Biochemist: The target is a barstar family protein from Gammaproteobacteria: MNKYTIDCVDFETELDFWNGYLAIVEPDGSEFFGKNLDAFWDALSAGGPGYPGDESSVIEVVNTETIRRFRDGNFYRALIKVAEDLNSEPFSSVRLVIR

The starting antibody Fv, numbered sequentially along each chain, is: VH: EVQLQESGPSLVKPSQTLSLTCSVTGDSSRKVVWSWIRKFPGNKLEYMGYIFKSGDTYYHPSLKSRISITRDTSKNQYYLQLNSVTTEDTATYYCASGPLKVWGAGTTVTVSS VL: DIVLTQSPATLSVTPGDSVSLSCRASQSVRKMLHWYQQKSHESPRLLIKYANVLVSGIPSRFSGSGSGTDFTLSINSVETEDFGMYFCQQAYNNIRTFGGGTKLEIK

Computed backbone of the complex, before any changes:
């Protein structure tokens, strides 16, 4: 079981979120990761570039006040939906916790 | 663009409370977290803590018993209070935006009898 | 606590030289390491985030590398405005420890 914490306190842009994810998780295929929500979903749900690996992983996202303004709130809402969709998958090895 | 300016006393006596103000001007609508950092003689930096615009805080564990960070969002001001100071608290104090990209000019505080 | 050790303490160079500054962490911080510059009488300036991501507006002669415990800030062809203090900082946890700094000075 791998546990990662993405601390959003220093994030000003969506690119900061993606670079923070890559920096803490250091996933396979980082150089091919698309740095967007669709790529993130593909990585976590289907094992595309950016996938944290075959071991079970918990990714916790904290201090999210900074990112709630991205896309007028739509970035944060989409991130919540990714987390909910992953939790509904019966054999998902990745859990995403948004605080 | 955001500008930060620290203000407060330049001299504080041992055992007293150090109180500093960070005044924020310009467009701060995108900024939601504010930090306090200090630089000791000899160029050592210490991250002291932060406050979110919502009021949530974090304090460095070594300071937790004597530090308070507060805000007045209507004045766009953020405050540092450090109790029971000693000569070891002599430093230049900075406020900064959350990503530590925008820093104030700093204010030097000497703790001396 | 995570301790960051920077070396050398002082580095004397001539403008045009290329240099590397070292930062070593006492335990892994993955790539959660940032670099700052502080010139005399100025506030610190963020240069590099996440070990190797150049901040917008910072000259491309600055670059960073490393992961885990060993990190390097490189300056290709030092310019006169580059002299000053350089600090690393871990953002792996909320303590956000700074290194002791490296002074880059003119030879």
């Amino acid at each position: 079981m791998n546990k990662y914490t993405i601390d959003c306190v220093d994030f000003e842009t969506e690119l900061d979120f993606w670079n923070g994810y890559l920096a803490i998780v250091e996933p396979d295929g980082s150089e091919f990761f698309g740095k967007n929500l669709d790529a993130f979903w593909d990585a976590l749900s289907a094992g595309g570039p950016g996938y944290p690996g075959d071991e079970s992983s918990v990714i916790e996202v904290v201090n999210t006040e900074t990112i709630r303004r991205f896309r007028d709130g739509n970035f944060y809402r989409a991130l919540i939906k990714v987390a909910e969709d992953l939790n509904s998958e019966p054999f998902s090895s990745v859990r995403l916790v948004i605080r | 663009e955001v500008q930060l300016q620290e203000s407060g006393p330049s001299l504080v006596k041992p055992s007293q409370t150090l109180s500093l103000t960070c005044s924020v001007t310009g467009d701060s609508s995108r900024k939601v977290v504010w930090s306090w950092i200090r630089k000791f003689p000899g160029n050592k930096l210490e991250y002291m803590g932060y406050i979110f615009k919502s009021g949530d805080t974090y304090y460095h564990p070594s300071l937790k018993s004597r530090i308070s960070i507060t805000r007045d969002t209507s004045k766009n001001q953020y405050y540092l209070q450090l109790n029971s100071v000693t000569t070891e608290d002599t430093a230049t104090y900075y406020c900064a935006s959350g990503p530590l990209k925008v820093w104030g000019a700093g204010t030097t505080v000497t703790v001396s009898s | 606590d995570i301790v960051l050790t920077q070396s050398p303490a002082t580095l004397s160079v001539t403008p045009g030289d290329s240099v590397s500054l070292s930062c070593r962490a006492s335990q892994s911080v993955r790539k959660m390491l940032h670099w700052y510059q502080q010139k005399s009488h100025e506030s610190p300036r963020l240069l590099i985030k996440y070990a190797n991501v150049l901040v917008s507006g910072i000259p491309s002669r600055f670059s960073g590398s490393g992961s885990g415990t060993d990190f390097t800030l490189s300056i290709n062809s030092v310019e006169t405005e580059d002299f000053g203090m350089y600090f690393c900082q871990q953002a792996y946890n909320n303590i956000r420890t700074f290194g002791g700094g490296t002074k880059l000075e003119i030879k």

Structural biologist: All structures and outcomes here are computed predictions, untested by experiment.

Biochemist: Light-chain R96, in CDR-L3, forms salt bridges with target D7 and D10. Does R96→H weaken the interaction?

Structural biologist: Yes, the predicted interaction is far weaker, and no reliable complex emerges. Histidine is shorter and mostly neutral, so it probably cannot pair with those aspartates.

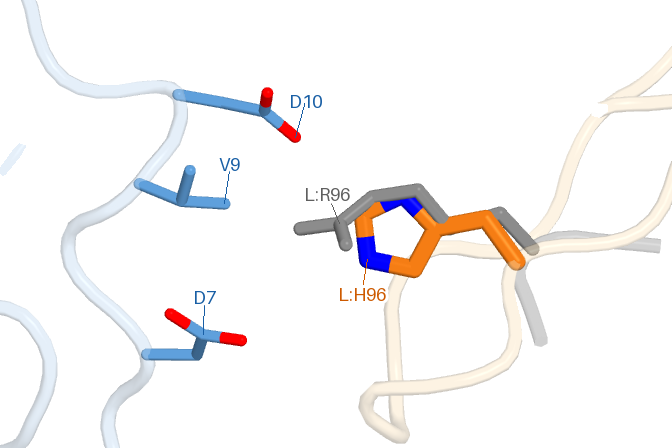
Light-chain R96→H overlaid on the earlier pose near target D7 and D10, with the old side chain gray, the new one orange and target residues blue. Each close-up shows one of several predicted models, with close polar atoms joined by dashes; only those that persist from model to model count as bonds in the text.

Biochemist: Light-chain Y50, in CDR-L2, rests against target F11, N19, G20 and A23. Is Y50→R likely to hurt?

Structural biologist: Yes, it likely hurts badly. The antibody's placement becomes uncertain, perhaps because a flexible, charged chain cannot replace a flat ring on this uncharged, largely helical patch.

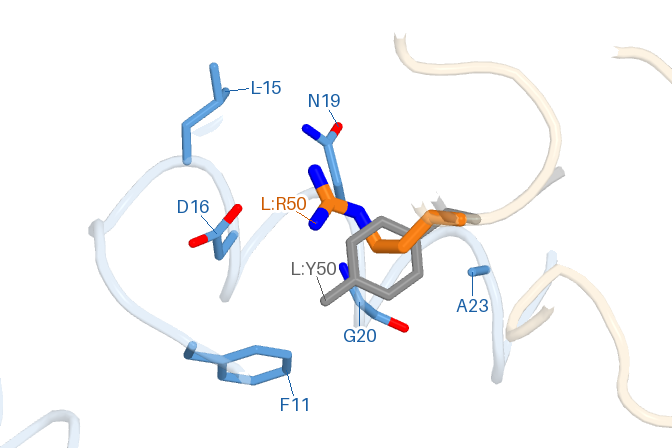
Light-chain Y50→R overlaid on the earlier pose near target F11, N19, G20 and A23.

Biochemist: Heavy-chain R30, in CDR-H1, lies against target R69 and makes a backbone hydrogen bond with it. R30→S would impair recognition. True?

Structural biologist: Not true; predicted recognition improves, and this variant becomes the reference. Serine only grazes R69. Separating two positive charges apparently outweighs the lost contacts.

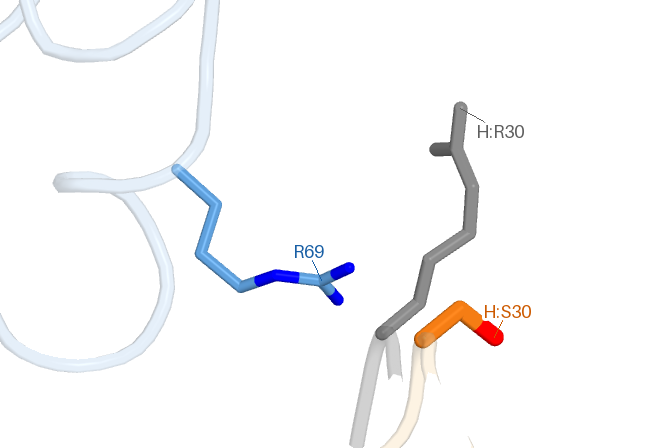
Heavy-chain R30→S beside target R69.

Biochemist: Light-chain R30, in CDR-L1, hydrogen-bonds to the backbone of target I24 and V25, packs against I24 and E26, and forms a salt bridge with E26. Is R30→K a downgrade from the reference?

Structural biologist: Yes, a predicted downgrade. Lysine keeps the packing and the I24 bond but loses the V25 bond and the salt bridge, while light-chain K31 slips off E26. Arginine's branched tip probably reaches several partners in a way that a single amine cannot.

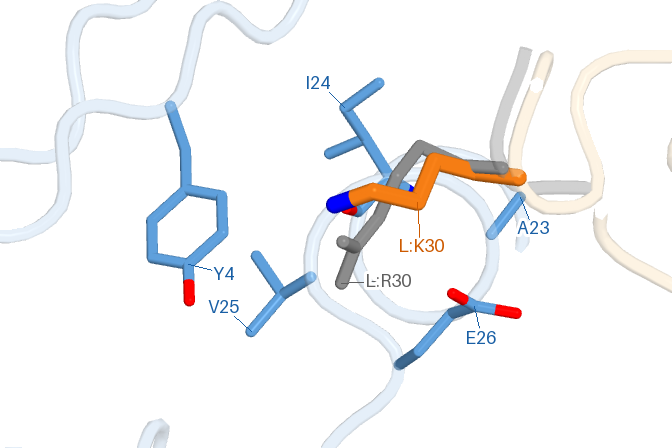
Light-chain R30→K beside target I24, V25 and E26.

Biochemist: Heavy-chain S54, in CDR-H2, has backbone and side-chain hydrogen bonds with target E65. Would S54→H leave binding unaffected?

Structural biologist: No, predicted binding drops. Histidine presses against E65 and still hydrogen-bonds to it, but the backbone bond goes. The ring may be too bulky here, since heavy-chain D56 also moves away from E65, which ought to ease repulsion.

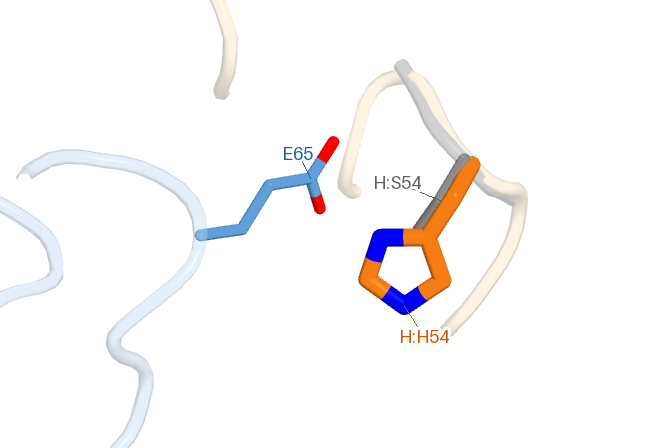
Heavy-chain S54→H beside target E65.

Biochemist: Heavy-chain Y50, in CDR-H2, contacts target V9 and hydrogen-bonds to N63, while light-chain N94, in CDR-L3, brushes target D7. Do heavy-chain Y50→F and light-chain N94→R together weaken the interaction?

Structural biologist: Yes, the modelled interaction weakens. Phenylalanine keeps V9 but lacks the hydroxyl for N63, and arginine only skims D7 and N63. Light-chain Y50 picks up contact with F11, which it lacks in the current reference. Neither substitution can be blamed separately.

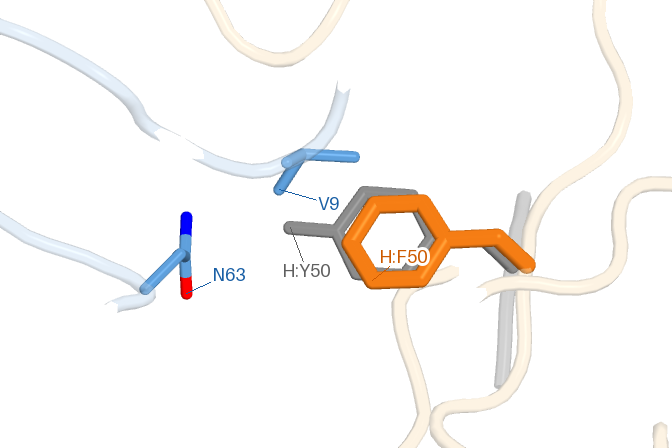
Heavy-chain Y50→F beside target V9 and N63.

Biochemist: In the reference, light-chain Y50 covers target N19, G20 and A23. Is Y50→S likely to hurt?

Structural biologist: Yes, severely, with no dependable complex predicted. Since both small serine and long arginine fare poorly, the ring probably matters: tiny G20 and A23 leave a shallow surface for it to lie on.

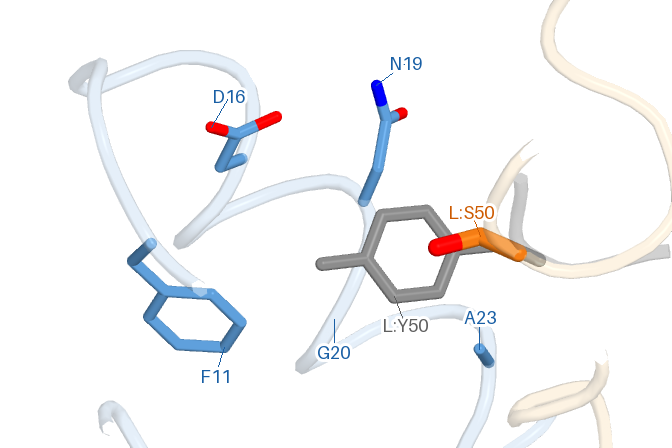
Light-chain Y50→S overlaid on the earlier pose near target N19, G20 and A23.

Biochemist: Heavy-chain P99, in CDR-H3, sits against target D10 and E12, and light-chain R30 holds target I24, V25 and E26. Heavy-chain P99→H with light-chain R30→F would impair recognition. True?

Structural biologist: True, predicted recognition is greatly impaired, and the binding arrangement is unresolved. Phenylalanine cannot make arginine's polar bonds, and histidine may crowd CDR-H3, but their effects cannot be separated.

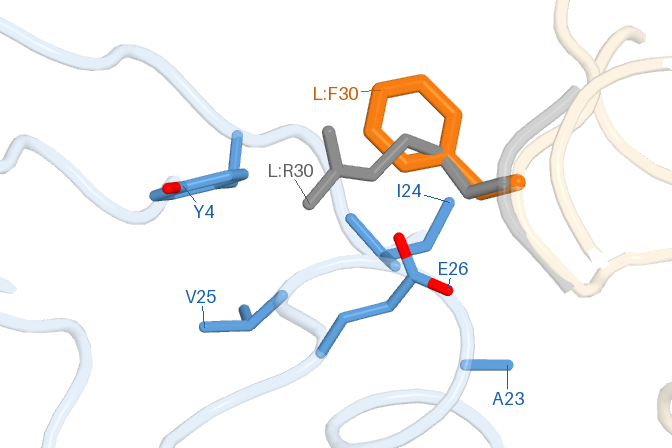
Light-chain R30→F near target I24, V25 and E26.

Biochemist: Is heavy-chain P99→R alone, beside those same target residues D10 and E12, a downgrade?

Structural biologist: Yes, a large predicted downgrade, without a trustworthy pose. The charge looks complementary, but there may be no room for so long a side chain.

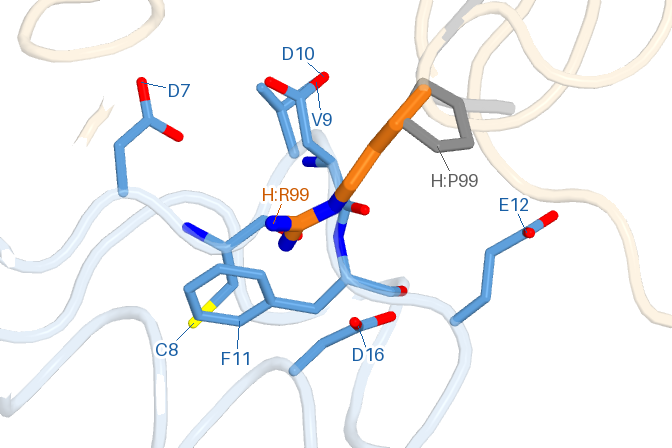
Heavy-chain P99→R overlaid on the earlier pose near target D10 and E12.

Biochemist: Would heavy-chain P99→G, giving up proline's packing on D10 and E12, leave binding unaffected?

Structural biologist: No, predicted binding rises, and this becomes the reference, with heavy-chain S30 retained. Glycine hardly contacts either residue. It may relieve crowding or let the loop relax, which would fit the poor results with bulkier residues.

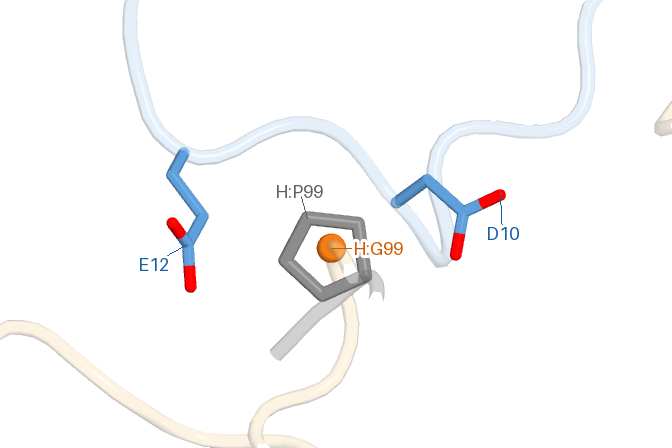
Heavy-chain P99→G beside target D10 and E12.

Biochemist: Heavy-chain D56, in CDR-H2, has no consistent contact with the target. Does D56→R weaken the interaction?

Structural biologist: Yes, the prediction is far worse, with no settled docking position. The contacts do not explain why.

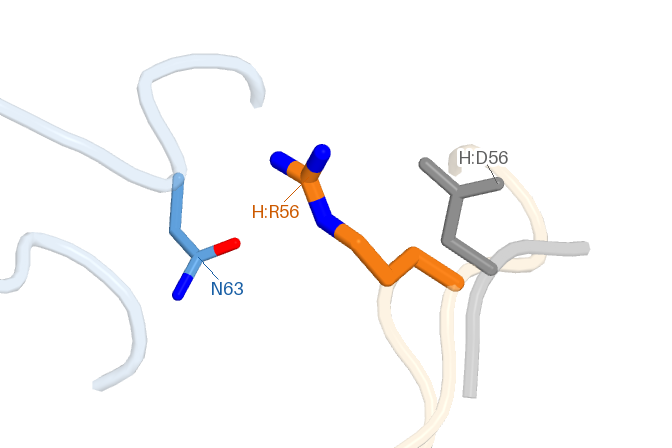
Heavy-chain D56→R overlaid on the earlier pose near target N63.

Biochemist: Heavy-chain K31, in CDR-H1, forms a salt bridge with target E12, and light-chain M32, in CDR-L1, touches target A23 and I24. Are heavy-chain K31→Y and light-chain M32→V together likely to hurt?

Structural biologist: No, they are predicted to help, and both enter the reference. Tyrosine lies against E12, and valine keeps both hydrophobic contacts. E12 gains hydrogen bonds from heavy-chain S97 and the G99 backbone, where proline could not have donated one, while heavy-chain Y50 loses its bond to N63. The new bonds may explain the gain, but neither substitution earns the credit alone.

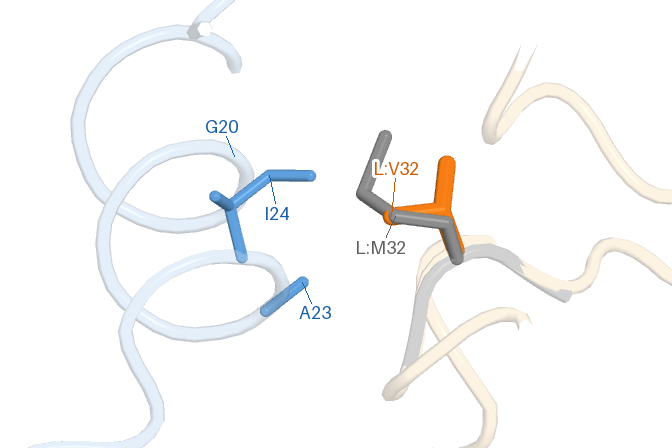
Light-chain M32→V beside target A23 and I24.

Biochemist: Heavy-chain G98, in CDR-H3, only skirts target V9, D10 and E12. G98→Y would impair recognition. True?

Structural biologist: True, predicted recognition suffers heavily, and no convincing complex forms. A ring probably crowds the target loop or distorts CDR-H3.

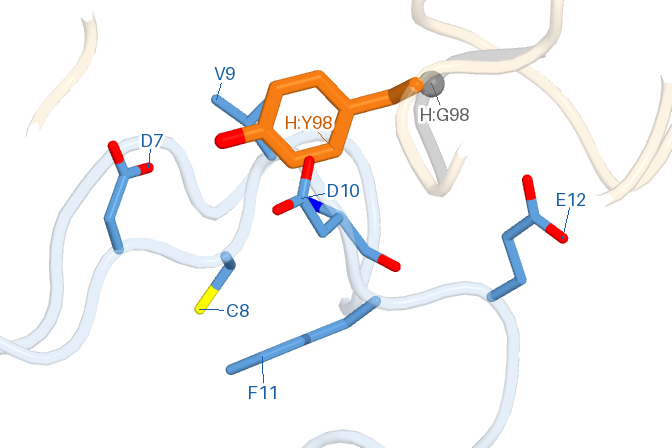
Heavy-chain G98→Y overlaid on the earlier pose near target V9, D10 and E12.

Biochemist: Heavy-chain S54 still hydrogen-bonds to target E65. Is S54→A a downgrade?

Structural biologist: No, it is predicted to be a lateral move, and the reference keeps serine. Alanine makes no lasting target contact, so those bonds seem dispensable. That suggests histidine's trouble is its bulk.

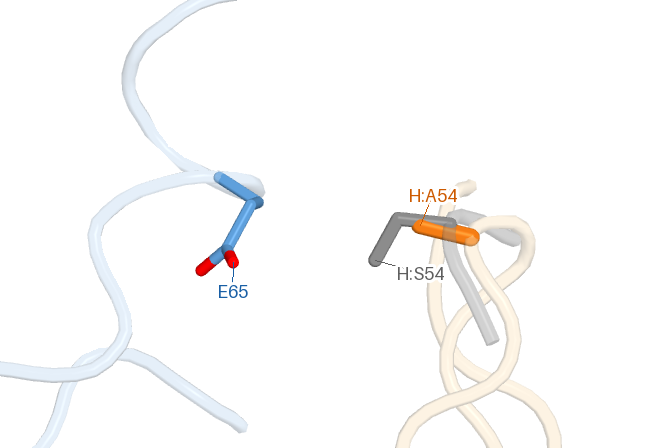
Heavy-chain S54→A near target E65.

Biochemist: Light-chain K49, in the framework, forms a salt bridge with target D16. Would K49→L leave binding unaffected?

Structural biologist: Yes, predicted binding is essentially unchanged, and lysine stays. Leucine scarcely reaches D16, but heavy-chain K101 now pairs with it and rests against E12, which may compensate.

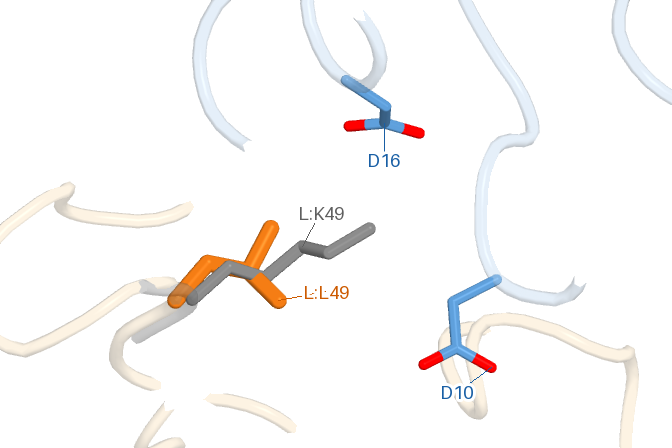
Light-chain K49→L near target D10 and D16.

Biochemist: Which design is best overall?

Structural biologist: The one with heavy-chain R30→S, K31→Y and P99→G plus light-chain M32→V. It is predicted to be far better than the start, with a confidently modelled interface: VH: EVQLQESGPSLVKPSQTLSLTCSVTGDSSSYVVWSWIRKFPGNKLEYMGYIFKSGDTYYHPSLKSRISITRDTSKNQYYLQLNSVTTEDTATYYCASGGLKVWGAGTTVTVSS VL: DIVLTQSPATLSVTPGDSVSLSCRASQSVRKVLHWYQQKSHESPRLLIKYANVLVSGIPSRFSGSGSGTDFTLSINSVETEDFGMYFCQQAYNNIRTFGGGTKLEIK

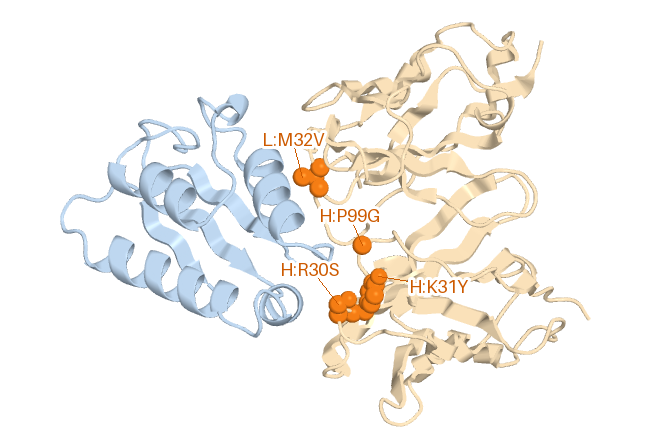
The whole final complex, with the target pale blue, the binder pale orange and side chains that differ from the start as orange spheres.

Biochemist: What does this target want from a binder?

Structural biologist: The predictions favor three light-chain anchors: arginine at 96 facing target D10, arginine at 30 engaging E26 and the I24–V25 backbone, and tyrosine at 50 lying over N19, G20 and A23. On the heavy chain they favor glycines at 98 and 99, close to target D10 and E12, and a small residue at 54, beside E65. Heavy-chain Y31 against E12 and light-chain V32 against A23 and I24 are supported only as a pair.

They disfavor bulk at heavy-chain 54, 98 and 99, and arginine at heavy-chain 56 or at heavy-chain 30, next to target R69. Although this face of the target is acidic, added positive charge brings no predicted gain in these variants; it seems useful only where the side chain fits and reaches a partner.